A tryptophan on a beta strand, with histidines nearby and further tryptophans on neighboring loops, marked the site on this target, an SCP domain-containing protein from a Chloroflexota bacterium. The binder was a 69-residue helical miniprotein. Every structure here was a prediction, and every binding outcome was inferred from those structures without measurement.

Target sequence: MPAAPPPPDVANWPREVWRLINEVRARHGLPPLAYNETLAQVAQAHATDCLQRGWGSHVGSDGSNVRERMMRAGYDPVRWSECWAHTQSPQMAMEMWMNEAPPNDPHRRTILSTHLTEVGVGVVKPDWGYYFFADFGQPRDGP

Starting binder: QELSLEEEIELLKKELRKEKKKFKNKDIVAKKVTKFLRKIVKKVKNKDKKAKLYVALSKLISDLEDSDD

In the starting model, the binder's second helix placed Lys31 and Thr34 against target Trp55 and hydrogen-bonded Asp27 to target Ser57. Its third helix ran along the target's Trp84, His86, Met96 and Trp128 and ended in an acidic tail. Each step was compared with the incumbent, the best design up to that point. All edits were to the binder.

Step 1 changed Leu64 to Ala, in the tail, and computed binding went down sharply. The leucine had made no lasting contact with the target, yet the variant could not be docked with confidence. No lost side-chain contact accounted for the result.

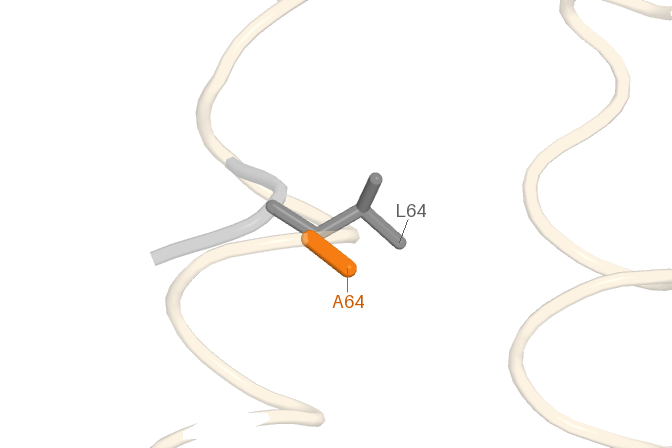
Leu64 to Ala, overlaid on the earlier pose with no target residue near enough to draw; close-ups show old side chains in gray, new ones in orange and target residues in blue. These views use one predicted model apiece and draw its polar contacts as dashes; the description keeps to bonds found in a majority of the models.

Step 2 took Ala51 to Leu in the third helix and left predicted binding about level. The larger side chain kept the contact with target Trp128 and reached target Gln88, while binder Ser62 lost its hydrogen bond to target Trp84. There appeared to be room for bulk here but no net reward, and the starting design remained the incumbent.

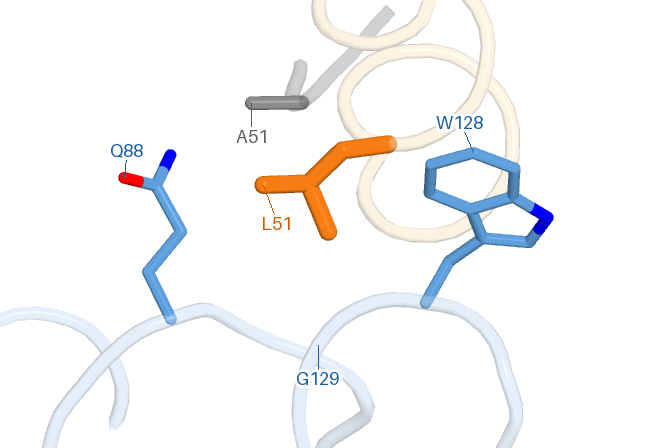
Ala51 to Leu beside target Gln88, Trp128 and Gly129.

Step 3 combined Glu19 to Leu, Leu64 to Ala and Asp66 to Ser, and was predicted to boost binding greatly. Position 19, in the first helix, stayed clear of the target. The pose shifted, and tail positions that had been idle became engaged: Ala64 settled against target Pro106 and His107, and Ser66 against target Ser81. Binder Ser62 bonded to the backbone of target Trp84, and the backbone of binder Asp63 to target His58 and His107.

Smaller residues and less negative charge may have let the tail lie close to the target. Since Ala64 had failed alone, it evidently needed one or both of its companions. All three edits were carried forward in the new incumbent.

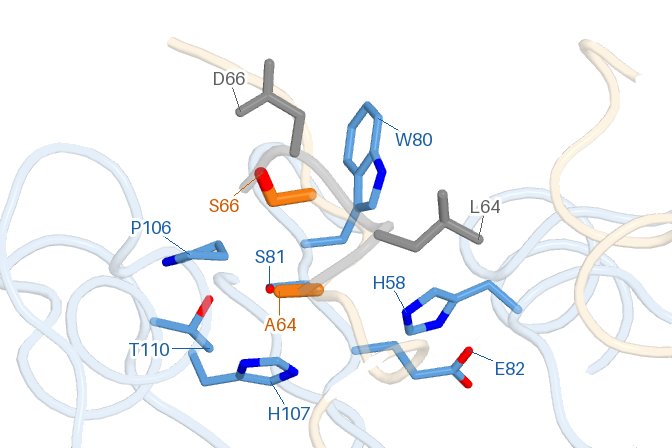
Leu64 to Ala and Asp66 to Ser, with the old binder overlaid on the new pose, among target His58, Ser81, Pro106 and His107.

Step 4, Arg38 to His in the second helix, brought a predicted gain. The arginine had hydrogen-bonded to the backbone of target Gly54, which the histidine only grazed. Binder Val55 recovered a contact with target Met96, and binder Asp63 lost its bond to target His107. These changes did not clearly explain the gain, though they suggested that the arginine's bond was dispensable. His38 joined the incumbent.

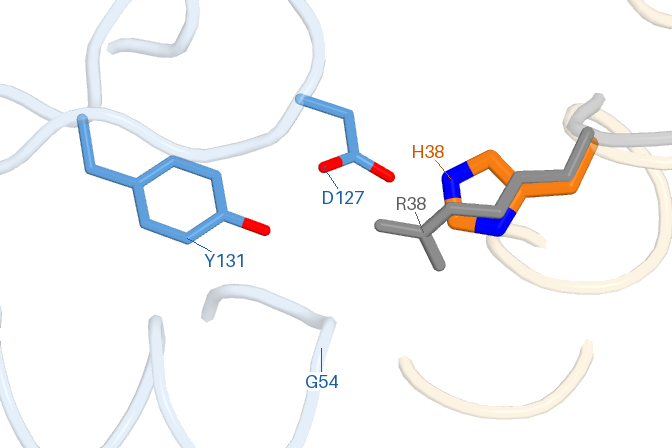
Arg38 to His near target Gly54, Asp127 and Tyr131.

Step 5 lengthened Asp27 to Glu and was expected to reduce affinity. In the incumbent, this second-helix aspartate formed a salt bridge with target Arg53 and hydrogen bonds with target Trp55 and Ser57. Glutamate kept the salt bridge but lost Ser57. The pose moved, and binder Ser62 and Asp63 gave up their bonds to the target's Trp84, His107 and His58. With charge unchanged, the extra methylene probably fitted this polar patch less well.

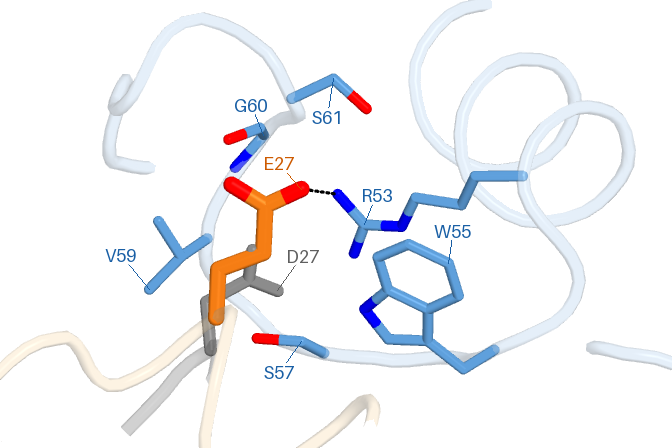
Asp27 to Glu among target Arg53, Trp55, Ser57, Val59 and Ser61.

In step 6, Ala64 to Lys, Glu65 to Tyr and Ser66 to Asp together gave a predicted loss. Lys64 still touched target Pro106, but it lost target His107 and brought a positive charge close to target Arg109. Tyr65 preserved the backbone pairing with target Glu82 and added contacts with target Asn65, Val66 and Trp80, while Asp66 stayed on target Ser81. Repulsion at the lysine was a plausible cost, although the edits could not be separated.

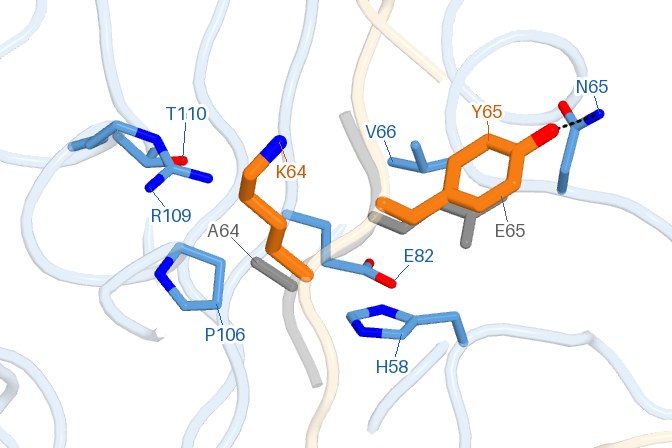
Glu65 to Tyr and Ala64 to Lys with target His58, Asn65, Val66, Pro106 and Arg109.

Step 7 introduced Ala30 to Leu, Val55 to Lys and Asp69 to Ser, and computed binding fell steeply. No reliable complex emerged. Ala30 had skimmed the target loop from Trp55 to Ser57, Val55 had rested on target Met96, and the terminal Asp69 had lacked a regular partner. Leucine may have crowded the loop, or lysine may have been a poor match for the nonpolar methionine.

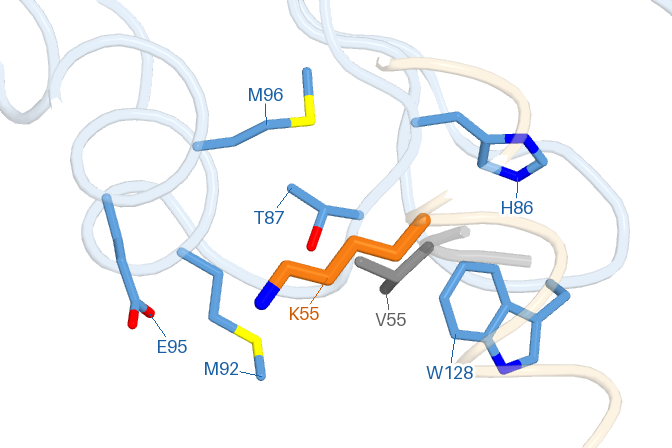
Val55 to Lys near target Thr87, Met92 and Met96.

A large predicted loss followed step 8, which made Ala51 to Asp, Ser62 to Gly and Glu65 to Leu. Asp51 hydrogen-bonded to target Gln88 and Trp128, and Leu65 retained the backbone pairing with target Glu82. Gly62, however, lost both the packing against target Trp84 and the serine's bond to its backbone. Removing that anchor and loosening the chain at the end of the helix could have been costly, as could placing a charge against Trp128.

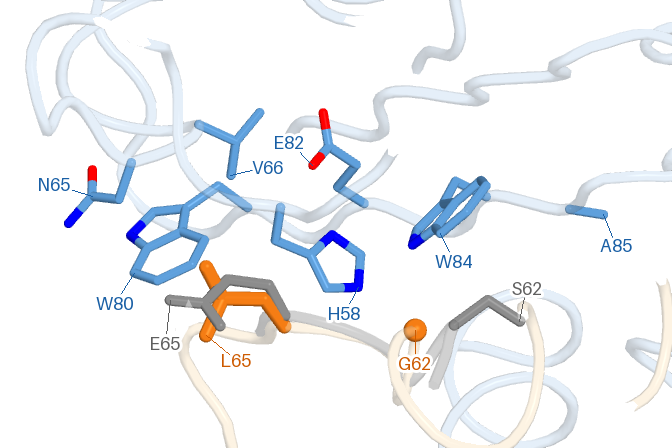
Glu65 to Leu and Ser62 to Gly with target His58, Trp80, Glu82 and Trp84.

Step 9 joined Ala51 to Leu, Ile61 to Val and Asp63 to Leu, and was predicted to diminish binding severely. Leu51 touched target Gln88 instead of Trp128. Val61 still met target Trp84, and Leu63 kept the backbone bond to target His58. Farther off, binder Asp27 lost its salt bridge to target Arg53 and its bond to target Trp55. Leu51 had been tolerated in the starting design, which cast some suspicion on the other two edits, but the contacts singled out neither.

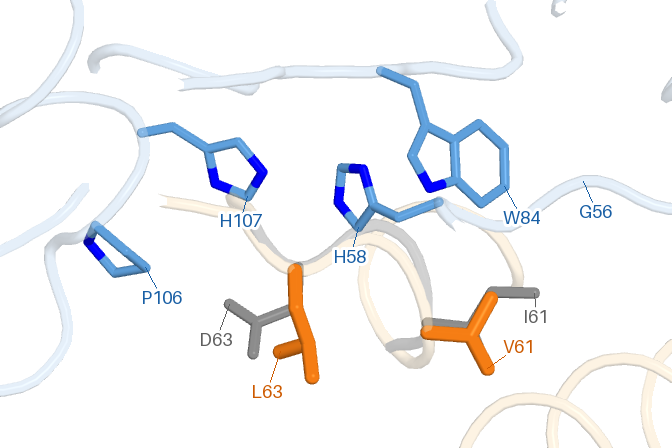
Asp63 to Leu and Ile61 to Val near target His58, Trp84, Pro106 and His107.

Step 10 rewrote the tail with Ala64 to Asp, Glu65 to Ser and Ser66 to Asp, and expected affinity dropped far below the incumbent's. The tail slipped out of register. Asp64 left target Pro106 and His107, and the backbone pairing with target Glu82 passed from position 65 to Asp66, bringing two acids together. Binder Ser67 lost its own backbone pairing with target Trp80. New bonds from Ser65 to target Ser81 and Thr110, and a salt bridge from binder Asp69 to target Arg79, apparently did not compensate.

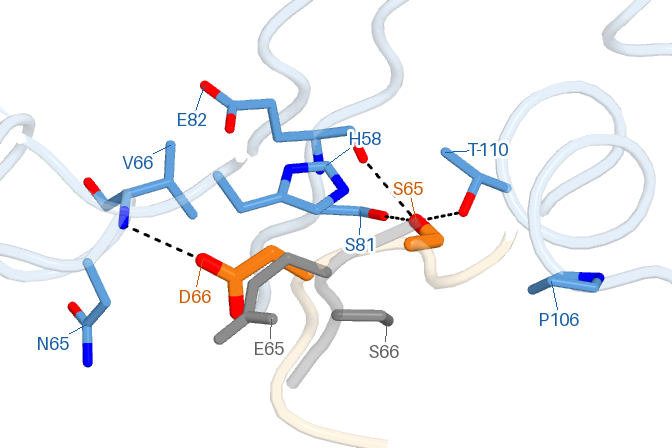
Glu65 to Ser and Ser66 to Asp with target His58, Val66, Ser81, Glu82 and Thr110.

Step 11 made Ser58 to Phe, Ile61 to Glu and Glu65 to Trp, for a heavy predicted loss. The model found no convincing placement for the binder. Ser58 had bonded to the backbone of target His86, which a phenylalanine side chain could not do, and Ile61 had given target Trp84 a nonpolar partner. Tryptophan also added considerable bulk where Glu65 had lain against target His58. Any of these could have contributed.

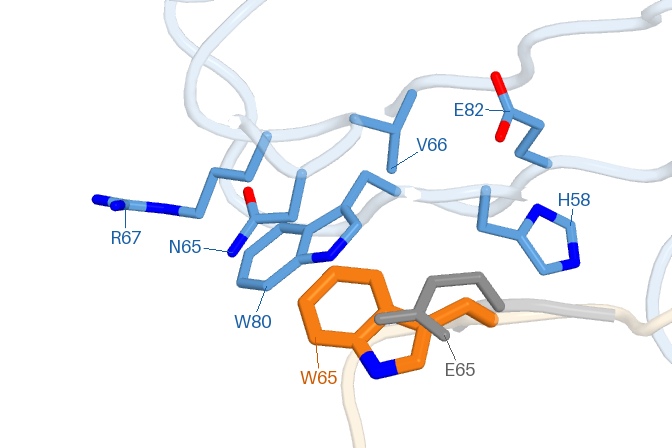
Glu65 to Trp near target His58, Asn65, Val66, Arg67, Trp80 and Glu82.

Step 12 returned Ala64 to Leu, and computed binding went down by a wide margin. The leucine found no stable partner where alanine had fitted against target Pro106 and His107. The pose shifted, and binder Ser62 lost its bond to the backbone of target Trp84. This isolated one part of step 3: alanine mattered in the incumbent, probably because the close-lying tail needed a small residue, even though it had been harmful in the starting sequence.

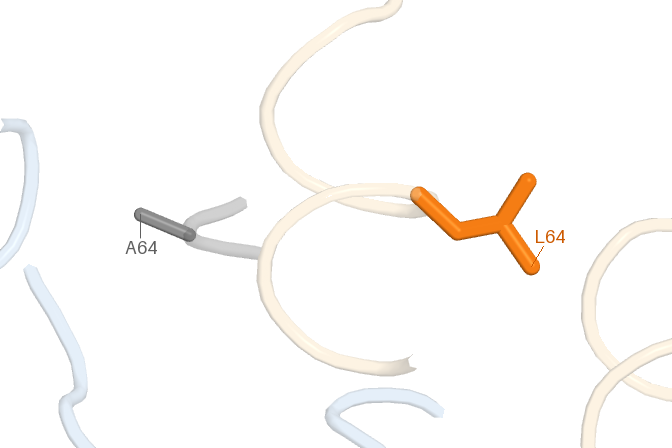
Ala64 to Leu, with the old binder overlaid on the new pose and no target residue close enough to draw.

Step 13, Ala51 to Val, made no appreciable difference to predicted binding. Like leucine in step 2, valine touched both Gln88 and Trp128 of the target. Binder Lys47 and Lys50 also reached that tryptophan, while binder Asp27 lost its salt bridge, so that bridge did not appear essential on its own. The incumbent kept its alanine.

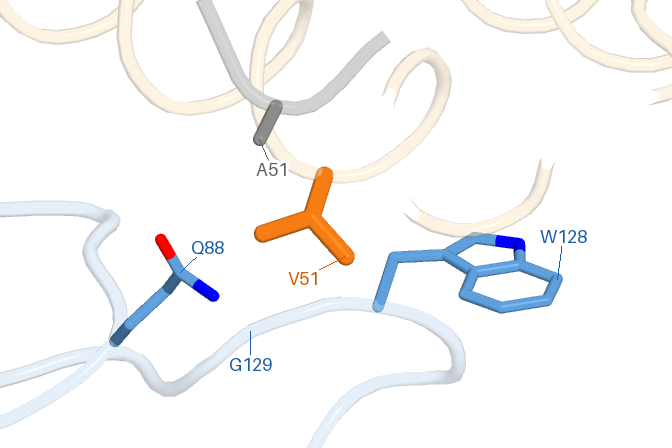
Ala51 to Val beside target Gln88, Trp128 and Gly129.

Step 14 shortened Glu65 to Asp, and expected affinity held roughly steady. The aspartate lost a backbone bond to target Ser81 but still lay against target His58 and paired with the backbone of target Glu82. Side-chain length seemed to matter little, and the edit was not kept.

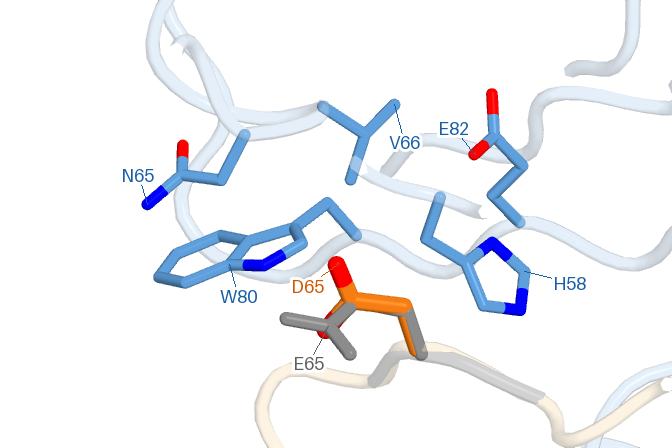
Glu65 to Asp with target His58, Asn65, Val66, Trp80 and Glu82.

Step 15 trimmed Glu65 to Ala, leaving computed binding essentially unchanged. Alanine preserved the packing on target His58 and the backbone bonds to target His58, Ser81 and Glu82. The carboxylate was therefore probably unnecessary, with the main chain doing most of the work. Glu65 stayed in the incumbent.

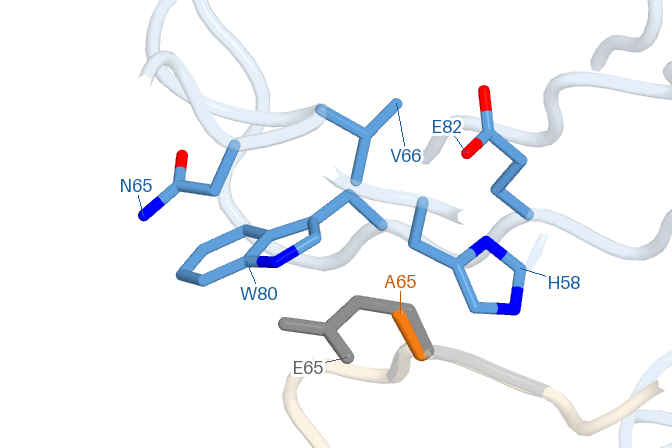
Glu65 to Ala with target His58, Asn65, Val66, Trp80 and Glu82.

Step 16 replaced Tyr54 with Asp in the third helix and was expected to reduce affinity drastically. The tyrosine had packed against target His86 and Trp128, and without it no dependable pose was found. A short, charged side chain presumably could not replace a broad ring between these aromatic neighbors.

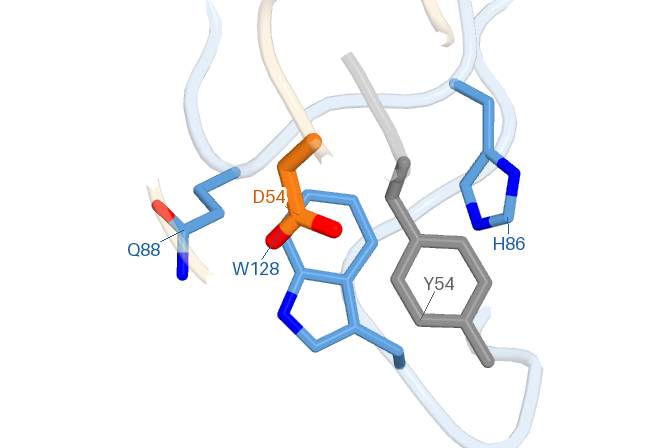
Tyr54 to Asp, overlaid on the earlier pose, with target His86, Gln88 and Trp128.

Step 17 combined Lys31 to Glu, Ala64 to Asp and Ser67 to Asp, and the predicted loss was large. Glu31 remained on target Trp55. Asp67 kept the backbone pairing with target Trp80 and gained a salt bridge to target Arg79, but lacked the serine's additional bond to the Trp80 backbone. Asp64 lost target His107, as had the other replacements for the alanine. That fitted the need for a small, uncharged residue at 64, without clearing the other edits.

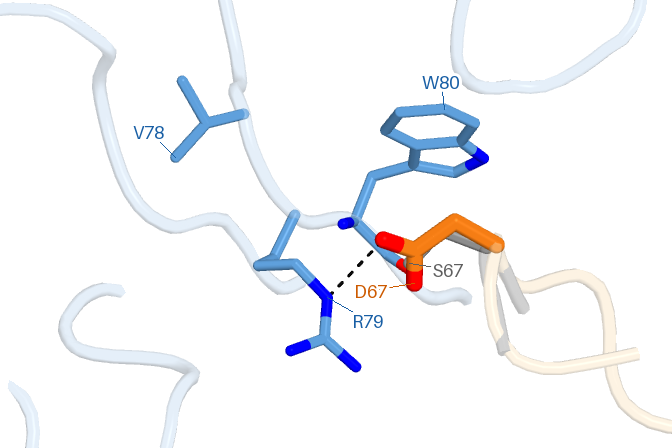
Ser67 to Asp beside target Val78, Arg79 and Trp80.

Step 18, Tyr54 to Phe, was predicted to diminish binding greatly. The ring still met target His86 and Trp128 and also touched target Thr87, Gln88 and Gly129. Meanwhile, binder Ala51 left target Trp128, and binder Asp27 lost its bonds to target Arg53 and Trp55. Only a hydroxyl had been removed, and it had shown no steady hydrogen bond, so the contacts did not explain the size of the loss. Taken with step 16, the result suggested that both ring and hydroxyl helped position the helix.

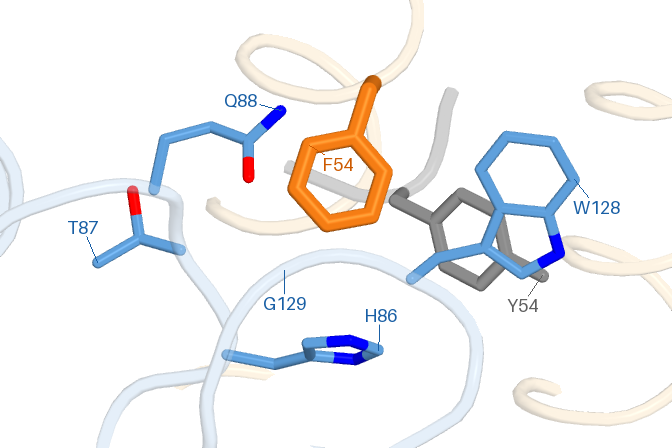
Tyr54 to Phe among target His86, Thr87, Gln88, Trp128 and Gly129.

The best design overall was the incumbent from step 4, carrying Glu19 to Leu, Arg38 to His, Leu64 to Ala and Asp66 to Ser. Its interface was modelled with confidence, and its predicted binding was far above that of the start.

Final binder: QELSLEEEIELLKKELRKLKKKFKNKDIVAKKVTKFLHKIVKKVKNKDKKAKLYVALSKLISDAESSDD

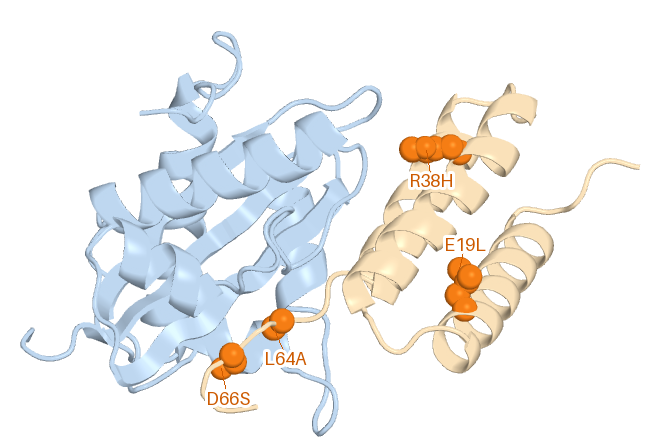
The whole final complex, with the target in pale blue, the binder in pale orange and the side chains that differed from the start as orange spheres.

For this target, the predictions favored two helices on the site and a tail running along the strand from target Trp80 to Glu82. In the second helix, they preferred a short acid at 27 for the target's Arg53, Trp55 and Ser57, with Lys31 and Thr34 resting on Trp55, and histidine over arginine at 38. In the third, they favored tyrosine specifically at 54, against target His86 and Trp128, while 51 accepted alanine or a somewhat larger nonpolar residue. Nonpolar Val55 and Ile61 met target Met96 and Trp84, and serines at 58 and 62 bonded to the target's backbone, although these four were only ever edited alongside other positions.

In the tail, the predictions favored alanine at 64 against target Pro106 and His107, in a design that also carried Leu19 and Ser66. Positions 65 and 67 paired with the target strand through their backbones, and 65 accepted glutamate, aspartate or alanine. The changes to avoid were glutamate at 27, loss of the tyrosine at 54, bulk at 64 and, on the evidence of combined edits, charge at 64 or added acids at 66 and 67. Extra contacts or a new salt bridge were not enough to bring a predicted gain when the existing fit was disturbed.